Mutational analysis of a minibinder against a DUF3253 domain-containing protein

The starting design was a 77-residue minibinder that rested two helices against its target, a DUF3253 domain-containing protein from an Anaerolineales bacterium.

Target sequence: MNEKPSRLHKQQKVKKKKKRLDEPVVIERIMALCHAVGPTKSITPQQVAAALDEEDWHSYLRPVRVAAAKLARDGRIEILRKGKPVDPDDFKGVIRLRLSSRDEEE

Starting design: GDDDDDEEFELFALYIGYKLLEEIKKKGLSIAEYPEEFKEAFKFLKSQGAFSKKQLKILKEIFDDIIDDLKEEAESD

Structure prediction before any mutation:
């Protein structure tokens, strides 16, 4: 019933897969770092990627940007470019991530 | 397609730019010195002849964006 091999297979898939990172792990790291610097400061996607894998963080840049867009759509963070919030569905270049005031008030 | 290639190169440019920034910080240089370091790095990369005109434009824009971002962050503190 609940003990199908698919759960164990998924766990091993994370260990065995090519540089594939589970989105929930990336989301957790973004939120943790945003909380650590507080609502008046921001972090970069590079800082999140390096926290996930200091030696080989290049491959994490895209997963981090994807997760950040999801968090921004959900109102958890703001994606900033040149100090101003941008559309989470249409951004590029250098960005920063900051805790949303909505999430802080909770 | 072409958009996918540009997006992938943008991520590469971000990687290179942040690696350069990491090295500059290890040298203990001030933020005022960063533009010269990025300019010299860009000139070196351009001289290698390994990038198209479009790729060099992306690379320069990303380097300029990193500098602008750092200046913005310093002013907001």
């Amino acid at each position: 019933m609940n003990e199908k091999p698919s759960r164990l297979h998924k766990q091993q898939k994370v260990k065995k897969k090519k540089k594939r990172l589970d989105e929930p792990v990336v989301i957790e790291r973004i939120m943790a770092l945003c909380h650590a610097v507080g609502p008046t400061k921001s972090i970069t996607p590079q800082q999140v990627a390096a926290a996930l894998d200091e030696e080989d963080w290049h491959s994490y840049l895209r997963p981090v940007r994807v997760a950040a867009a999801k968090l921004a759509r959900d109102g958890r963070i703001e994606i900033l470019r040149k100090g101003k919030p941008v559309d989470p569905d249409d951004f590029k270049g250098v960005i920063r991530l900051r805790l949303s005031s909505r999430d802080e008030e909770e | 397609g072409d958009d996918d290639d540009d997006e992938e190169f943008e991520l590469f440019a971000l990687y290179i730019g942040y690696k350069l920034l990491e090295e500059i910080k290890k040298k203990g240089l001030s933020i005022a010195e960063y533009p010269e370091e990025f300019k010299e790095a860009f000139k070196f990369l351009k001289s290698q002849g390994a990038f198209s005109k479009k790729q060099l434009k992306i690379l320069k824009e990303i380097f300029d964006d990193i500098i602008d971002d750092l200046k913005e962050e310093a002013e907001s503190d």

Binder helix 1 ran from target Arg62 toward Trp57 and Gln46, while helix 3 presented acidic side chains to target Arg81 and Arg96. Both helices met the target loop containing Gly93 and Val94. All structures and binding effects described here are computational estimates that await experimental testing. Mutations always refer to the binder, and each mutant was built on and compared with the running best, initially the starting design.

(1) E10S and D69Y replaced two acids. Glu10 had touched target Lys92 and hydrogen-bonded to the Gly93 backbone, and Asp69 had touched target Val94 and formed a salt bridge with Arg96. The pair was predicted to diminish binding greatly. The mutant could not be placed reliably on the target, so its contacts were unknown, although neither replacement could supply the original negative charge.

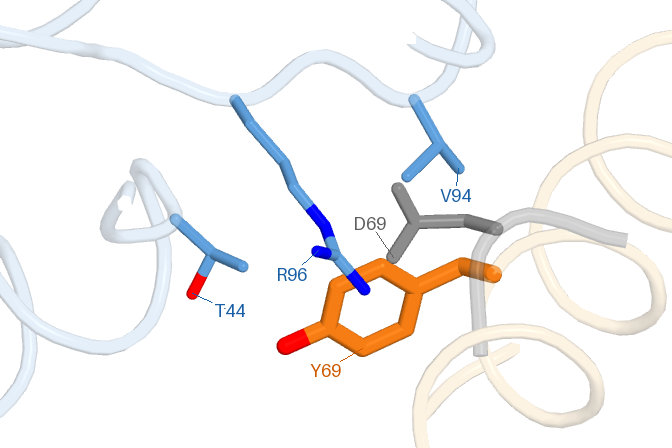
D69Y near target Thr44, Val94 and Arg96, with the old side chain in gray, the new one in orange and target residues in blue. Each close-up shows one of several predicted models, with close polar atoms joined by dashes; a bond that most other predictions lack is treated as absent in the text.

(2) Y15W enlarged an aromatic residue lying against target Trp57 and His58, and I62L reshaped the side chain beside target Gly93. Predicted binding diminished. Both new residues kept these partners, but binder Glu8 lost its salt bridge to target Arg62. The local contacts did not explain the decline.

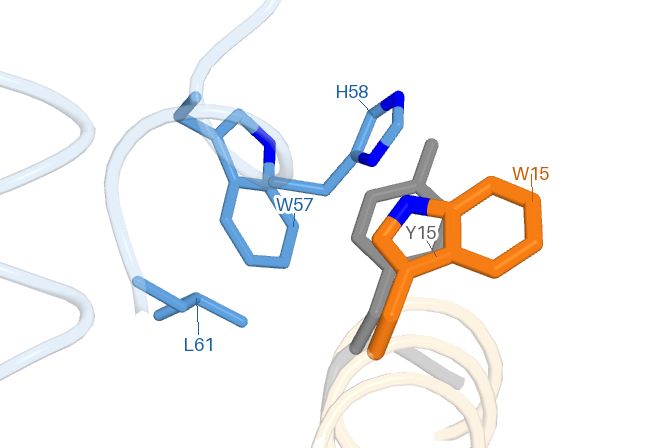
Y15W beside target Trp57, His58 and Leu61.

(3) Y15W was next paired with E73V, which replaced a glutamate that had hydrogen-bonded to target Ser42 and formed a salt bridge with Arg96. Binding was predicted to remain about the same, and the running best was retained. Trp15 kept its partners, while Val73 touched target Arg96 without either polar bond. Those bonds therefore seemed dispensable, and I62L became the likelier cause of the previous decline.

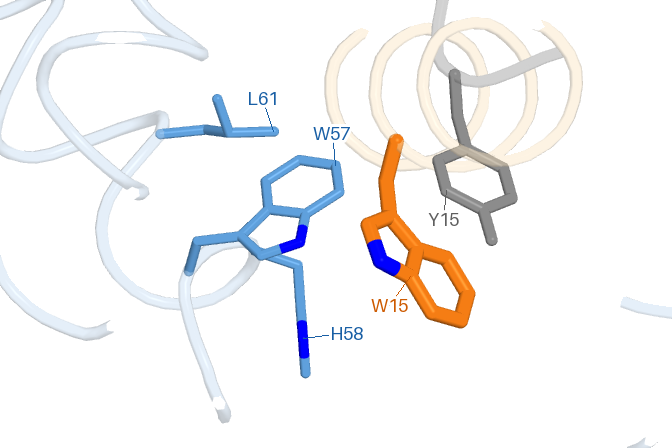
Y15W with target Trp57, His58 and Leu61.

(4) I62V shortened the residue next to target Gly93, and D69H replaced the aspartate paired with target Arg96. Together they were predicted to diminish binding. The binder shifted, bringing Val62 to target Val94 and His69 to Thr44, Gln47 and Arg96. Helix 1 gained contacts, including a salt bridge from Glu7 to target Arg65, but binder positions 65, 69 and 73 all lost their salt bridges, which probably outweighed the gains.

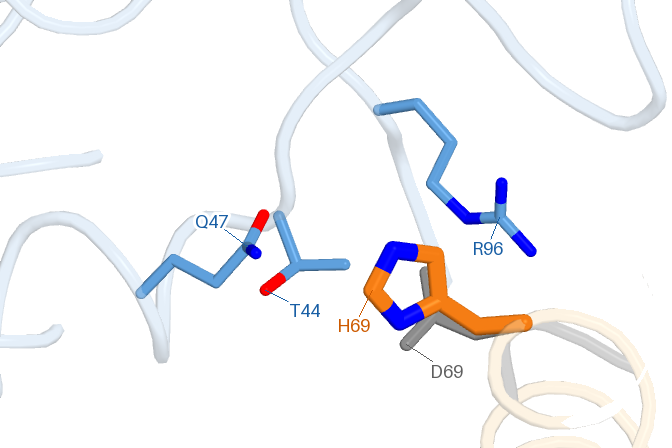
D69H near target Thr44, Gln47 and Arg96, with the old binder overlaid on the new pose.

(5) L11Q introduced a polar side chain where leucine had rested against target Arg62, and I66V trimmed a residue that only grazed target Val94. The prediction was for diminished binding. Gln11 made only slight contact with target Arg62 and Arg65, and Val66 remained marginal. Binder Glu22 gained a hydrogen bond to target Trp57, but Glu7 and Glu8 both lost their bridges to Arg62. Leucine may have held that arginine in place through its hydrocarbon stem.

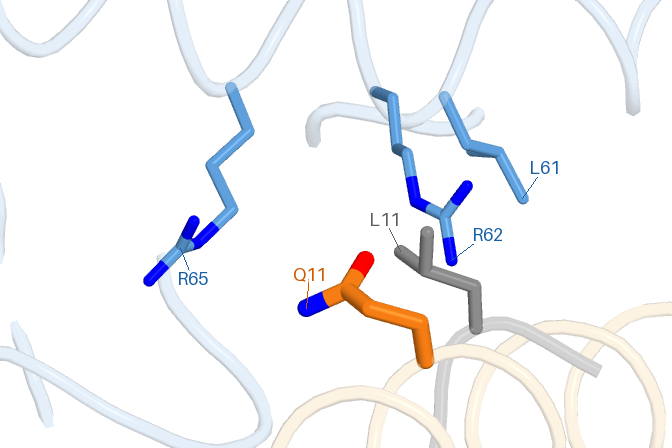
L11Q near target Leu61, Arg62 and Arg65.

(6) E8H and L11E both altered neighbors of target Arg62, which had formed a salt bridge with Glu8 and a nonpolar contact with Leu11. This combination was predicted to diminish binding. Glu11 bridged to the arginine, but His8 had no stable partner and binder Glu7 lost its own bridge. One new ion pair apparently could not replace two others and the leucine contact.

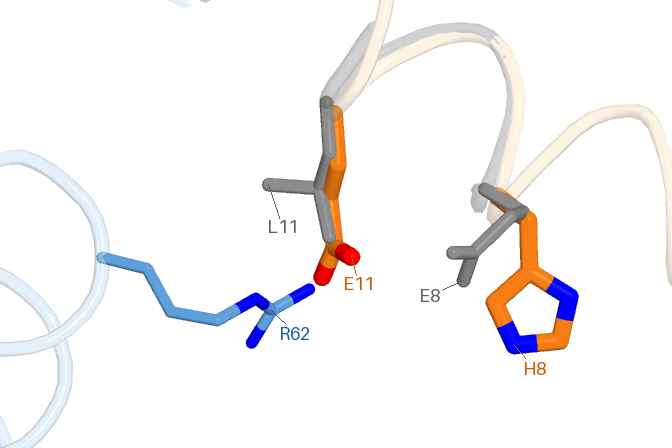
L11E and E8H at target Arg62, with the old binder overlaid on the new pose.

(7) L14V shortened the leucine touching target Val94, and Y18R replaced the tyrosine against target Gln46. Predicted binding diminished sharply. Val14 scarcely reached the target valine, and Arg18, though still against Gln46, brought a positive charge close to target Arg96. Poorer packing and charge repulsion could both have contributed.

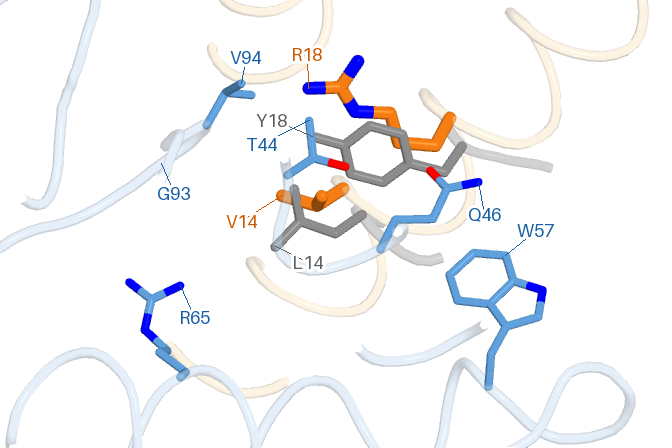
Y18R and L14V among target Thr44, Gln46, Trp57, Arg65, Gly93 and Val94.

(8) E10M and D69F placed hydrophobic residues where acids had engaged target Lys92 and Gly93, and Val94 and Arg96, respectively. The mutant was predicted to diminish binding severely. Met10 lay against target Arg65 and Phe69 against Arg96, but the salt bridge from position 69 was gone, and binder Glu73 also lost its hold on Arg96. All three mutants lacking Asp69 had fallen behind, suggesting a need for its charge, its small size or both.

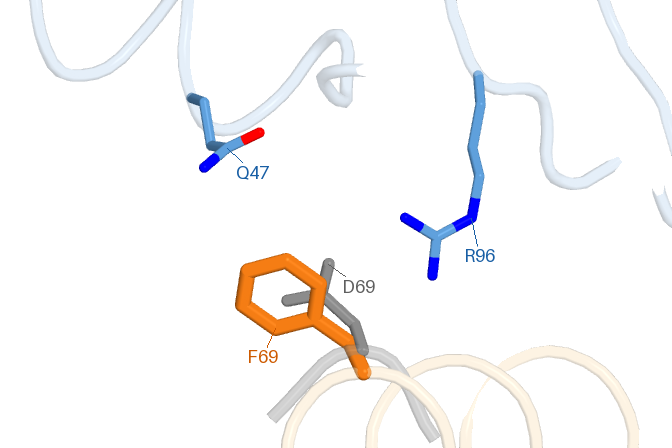
D69F near target Gln47 and Arg96, with the old binder overlaid on the new pose.

(9) Y15N removed the ring lying against target Trp57 and His58, and D68W enlarged a residue that only brushed target Lys82. Little change in binding was predicted, and neither mutation was kept. Asn15 touched only His58, while Trp68 lay against Lys82. Binder Glu22 gained a hydrogen bond to target Trp57, and Glu10 packed more closely with Gly93. These gains may have offset the missing ring.

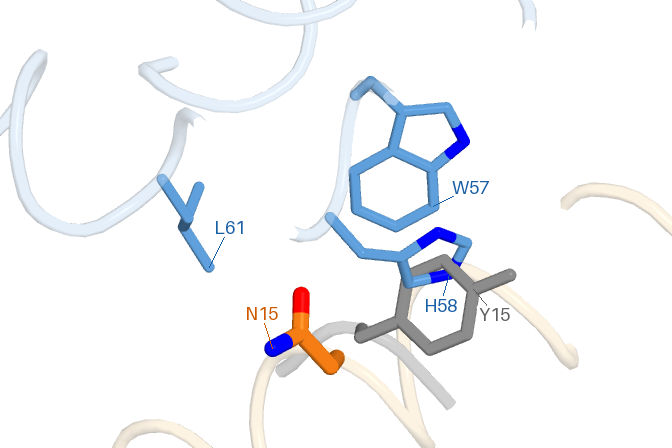
Y15N beside target Trp57, His58 and Leu61.

(10) E10M, again replacing the glutamate at target Lys92 and Gly93, was combined with E72L, at a glutamate in glancing contact with target Lys82. The pair was predicted to boost binding and became the running best. Met10 only skimmed target Arg65 and Gly93, whereas Leu72 settled against Lys82, plausibly along its nonpolar stem. Neither mutation could be credited alone, but the result pointed to D69F as the main liability in mutant 8.

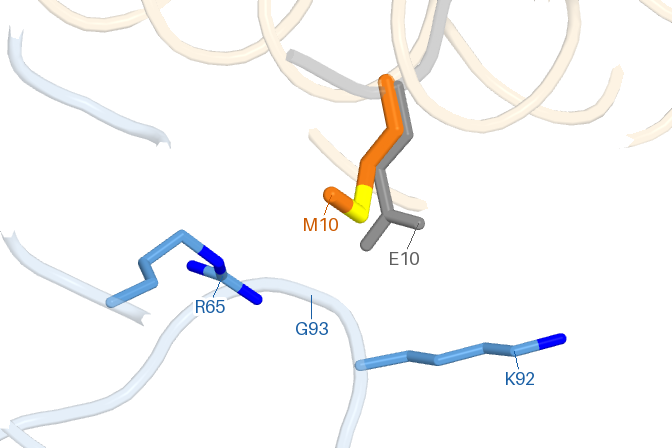
E10M near target Arg65, Lys92 and Gly93.

(11) E7R reversed the charge of a residue bridged to target Arg62, and L11E replaced the leucine against the same arginine. Binding was predicted to diminish. Glu11 touched and bridged to Arg62, and binder Met10 reached target Lys92, but Arg7 made no lasting contact. A positive side chain was probably ill suited to this basic patch, and an acid at position 11 again failed to make up for the losses.

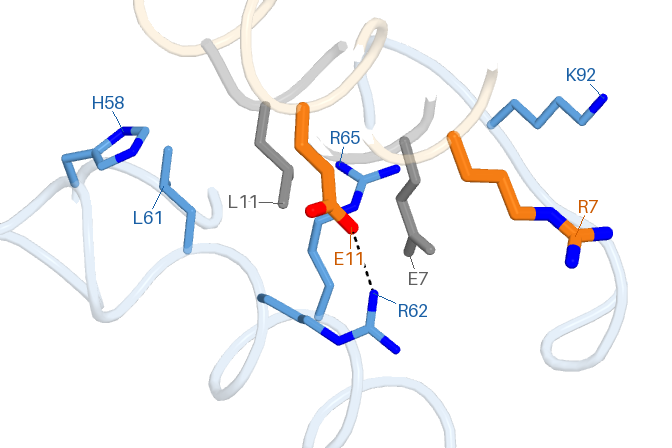
L11E and E7R among target His58, Leu61, Arg62, Arg65 and Lys92.

(12) L14M and D65N changed two residues touching target Val94, of which Asp65 had also formed a salt bridge with target Arg81. These mutations were predicted to diminish binding. Met14 made only light contacts with target Arg65, Gly93 and Val94, and Asn65 kept the valine contact but lost the bridge. Either looser packing or the missing charge could have been responsible.

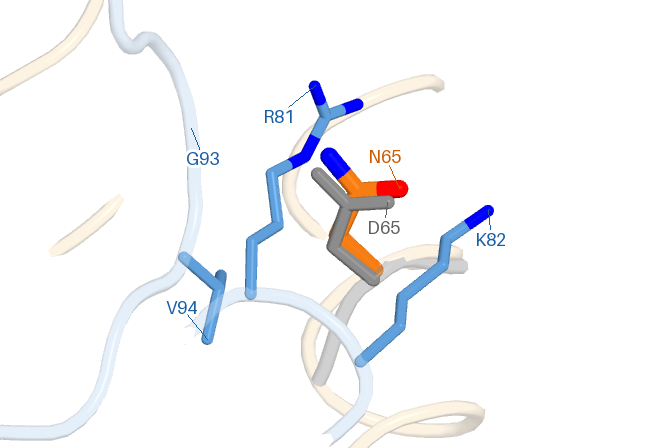
D65N near target Arg81, Lys82, Gly93 and Val94.

(13) Y18F removed the hydroxyl from the ring against target Gln46, and E73D shortened an acid bridged to target Arg96. Diminished binding was predicted. Yet Phe18 kept its partner and added target Trp57, and Asp73 preserved the bridge, so the contacts offered no clear explanation.

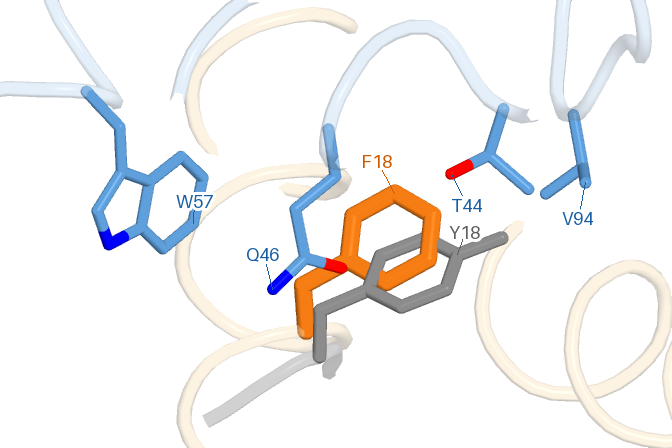
Y18F among target Thr44, Gln46, Trp57 and Val94.

(14) L14F put a ring in place of the leucine at target Val94, and K19M removed the charge from a lysine lying against target Trp57. The mutant was predicted to diminish binding markedly. Phe14 touched target Leu61 as well as Val94, but Met19 had no consistent contact. The ring may have been too bulky, or the lysine's contact with tryptophan may have mattered.

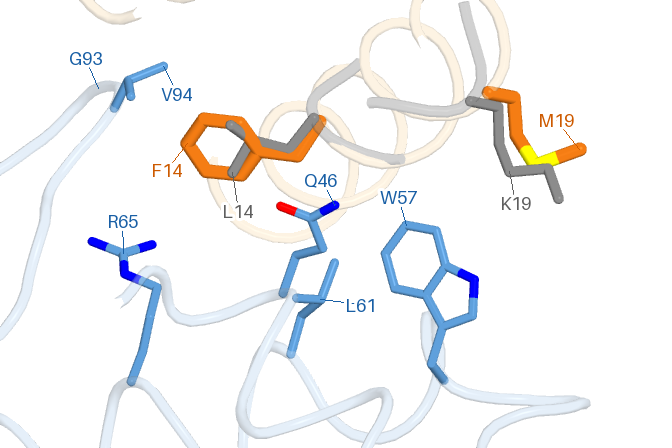
L14F and K19M among target Gln46, Trp57, Leu61, Arg65, Gly93 and Val94.

(15) L11F enlarged the residue against target Arg62, and Y15I replaced the ring at target Trp57 and His58. Predicted binding was essentially unchanged, so the running best stood. Phe11 spanned target Leu61, Arg62 and Arg65, and Ile15 kept both partners. Binder Met10 reached target Lys92 and Asp65 bridged to Lys82, while binder Glu7 and Leu14 lost packing against target Arg62 and Val94, respectively. Gains and losses appeared to cancel.

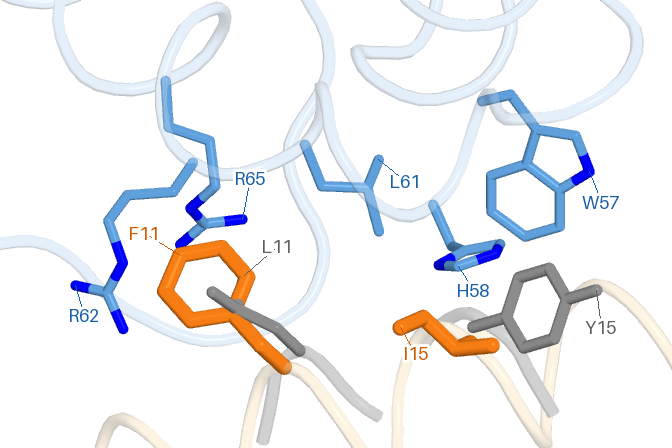
L11F and Y15I among target Trp57, His58, Leu61, Arg62 and Arg65.

(16) D65E lengthened the acid engaging target Arg81 and Val94, and E73Q neutralized the glutamate bridged to target Arg96. The combination was predicted to boost binding and became the running best. Glu65 kept both contacts and added a hydrogen bond to the Val94 backbone, probably through its longer reach. Gln73 still touched Arg96 without a salt bridge, and binder Met10 met target Lys92. The new hydrogen bond was a plausible source of the gain, although D65E was never tested alone.

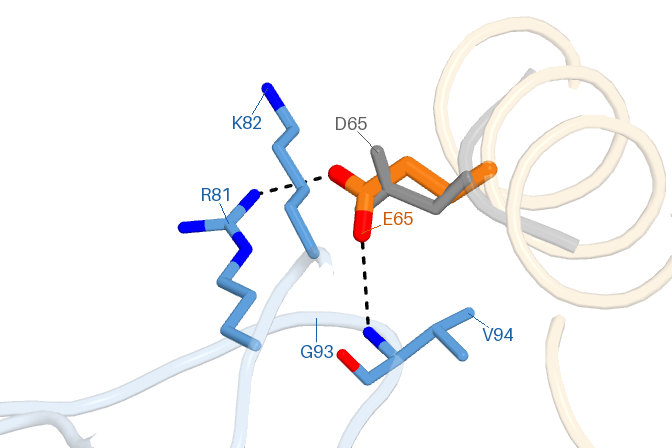
D65E near target Arg81, Lys82, Gly93 and Val94.

The best design overall was mutant 16, which carried E10M, D65E, E72L and E73Q. It was predicted to bind better than the starting design, and its interface was modelled with confidence.

Final design: GDDDDDEEFMLFALYIGYKLLEEIKKKGLSIAEYPEEFKEAFKFLKSQGAFSKKQLKILKEIFDEIIDDLKLQAESD

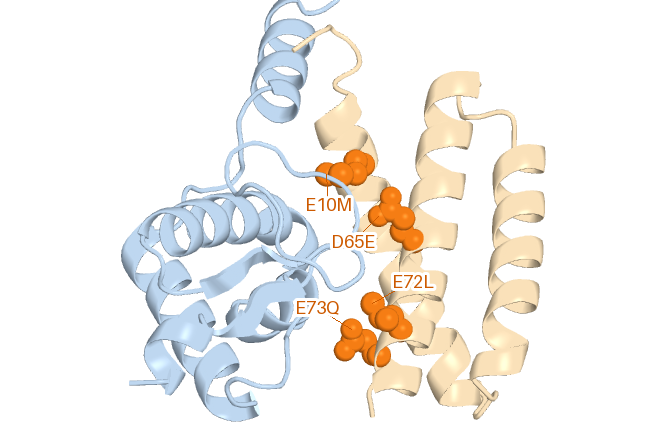
The final complex, with the target in pale blue, the binder in pale orange and side chains that differ from the start as orange spheres.

The predictions favored a binder that met this target's arginines with acids and covered the surface between them with nonpolar side chains, although pairing the mutations left individual effects uncertain. The preferred acids were Glu7 at target Arg62, Glu65 at target Arg81 and the Val94 backbone, and Asp69 at target Arg96. Packing favored leucine or phenylalanine at binder position 11, Leu14 at target Val94, Tyr18 at Gln46, Lys19 at Trp57 and Ile62 at Gly93, with Met10 and Leu72 against target Lys92 and Lys82. Binder position 15 tolerated varied side chains, and position 73 needed no charge. The predictions argued against rings at binder position 69, polar residues at 11, replacement of Leu14, loss of the acid at 65, and positive charges at 7 or 18, near the target's arginines.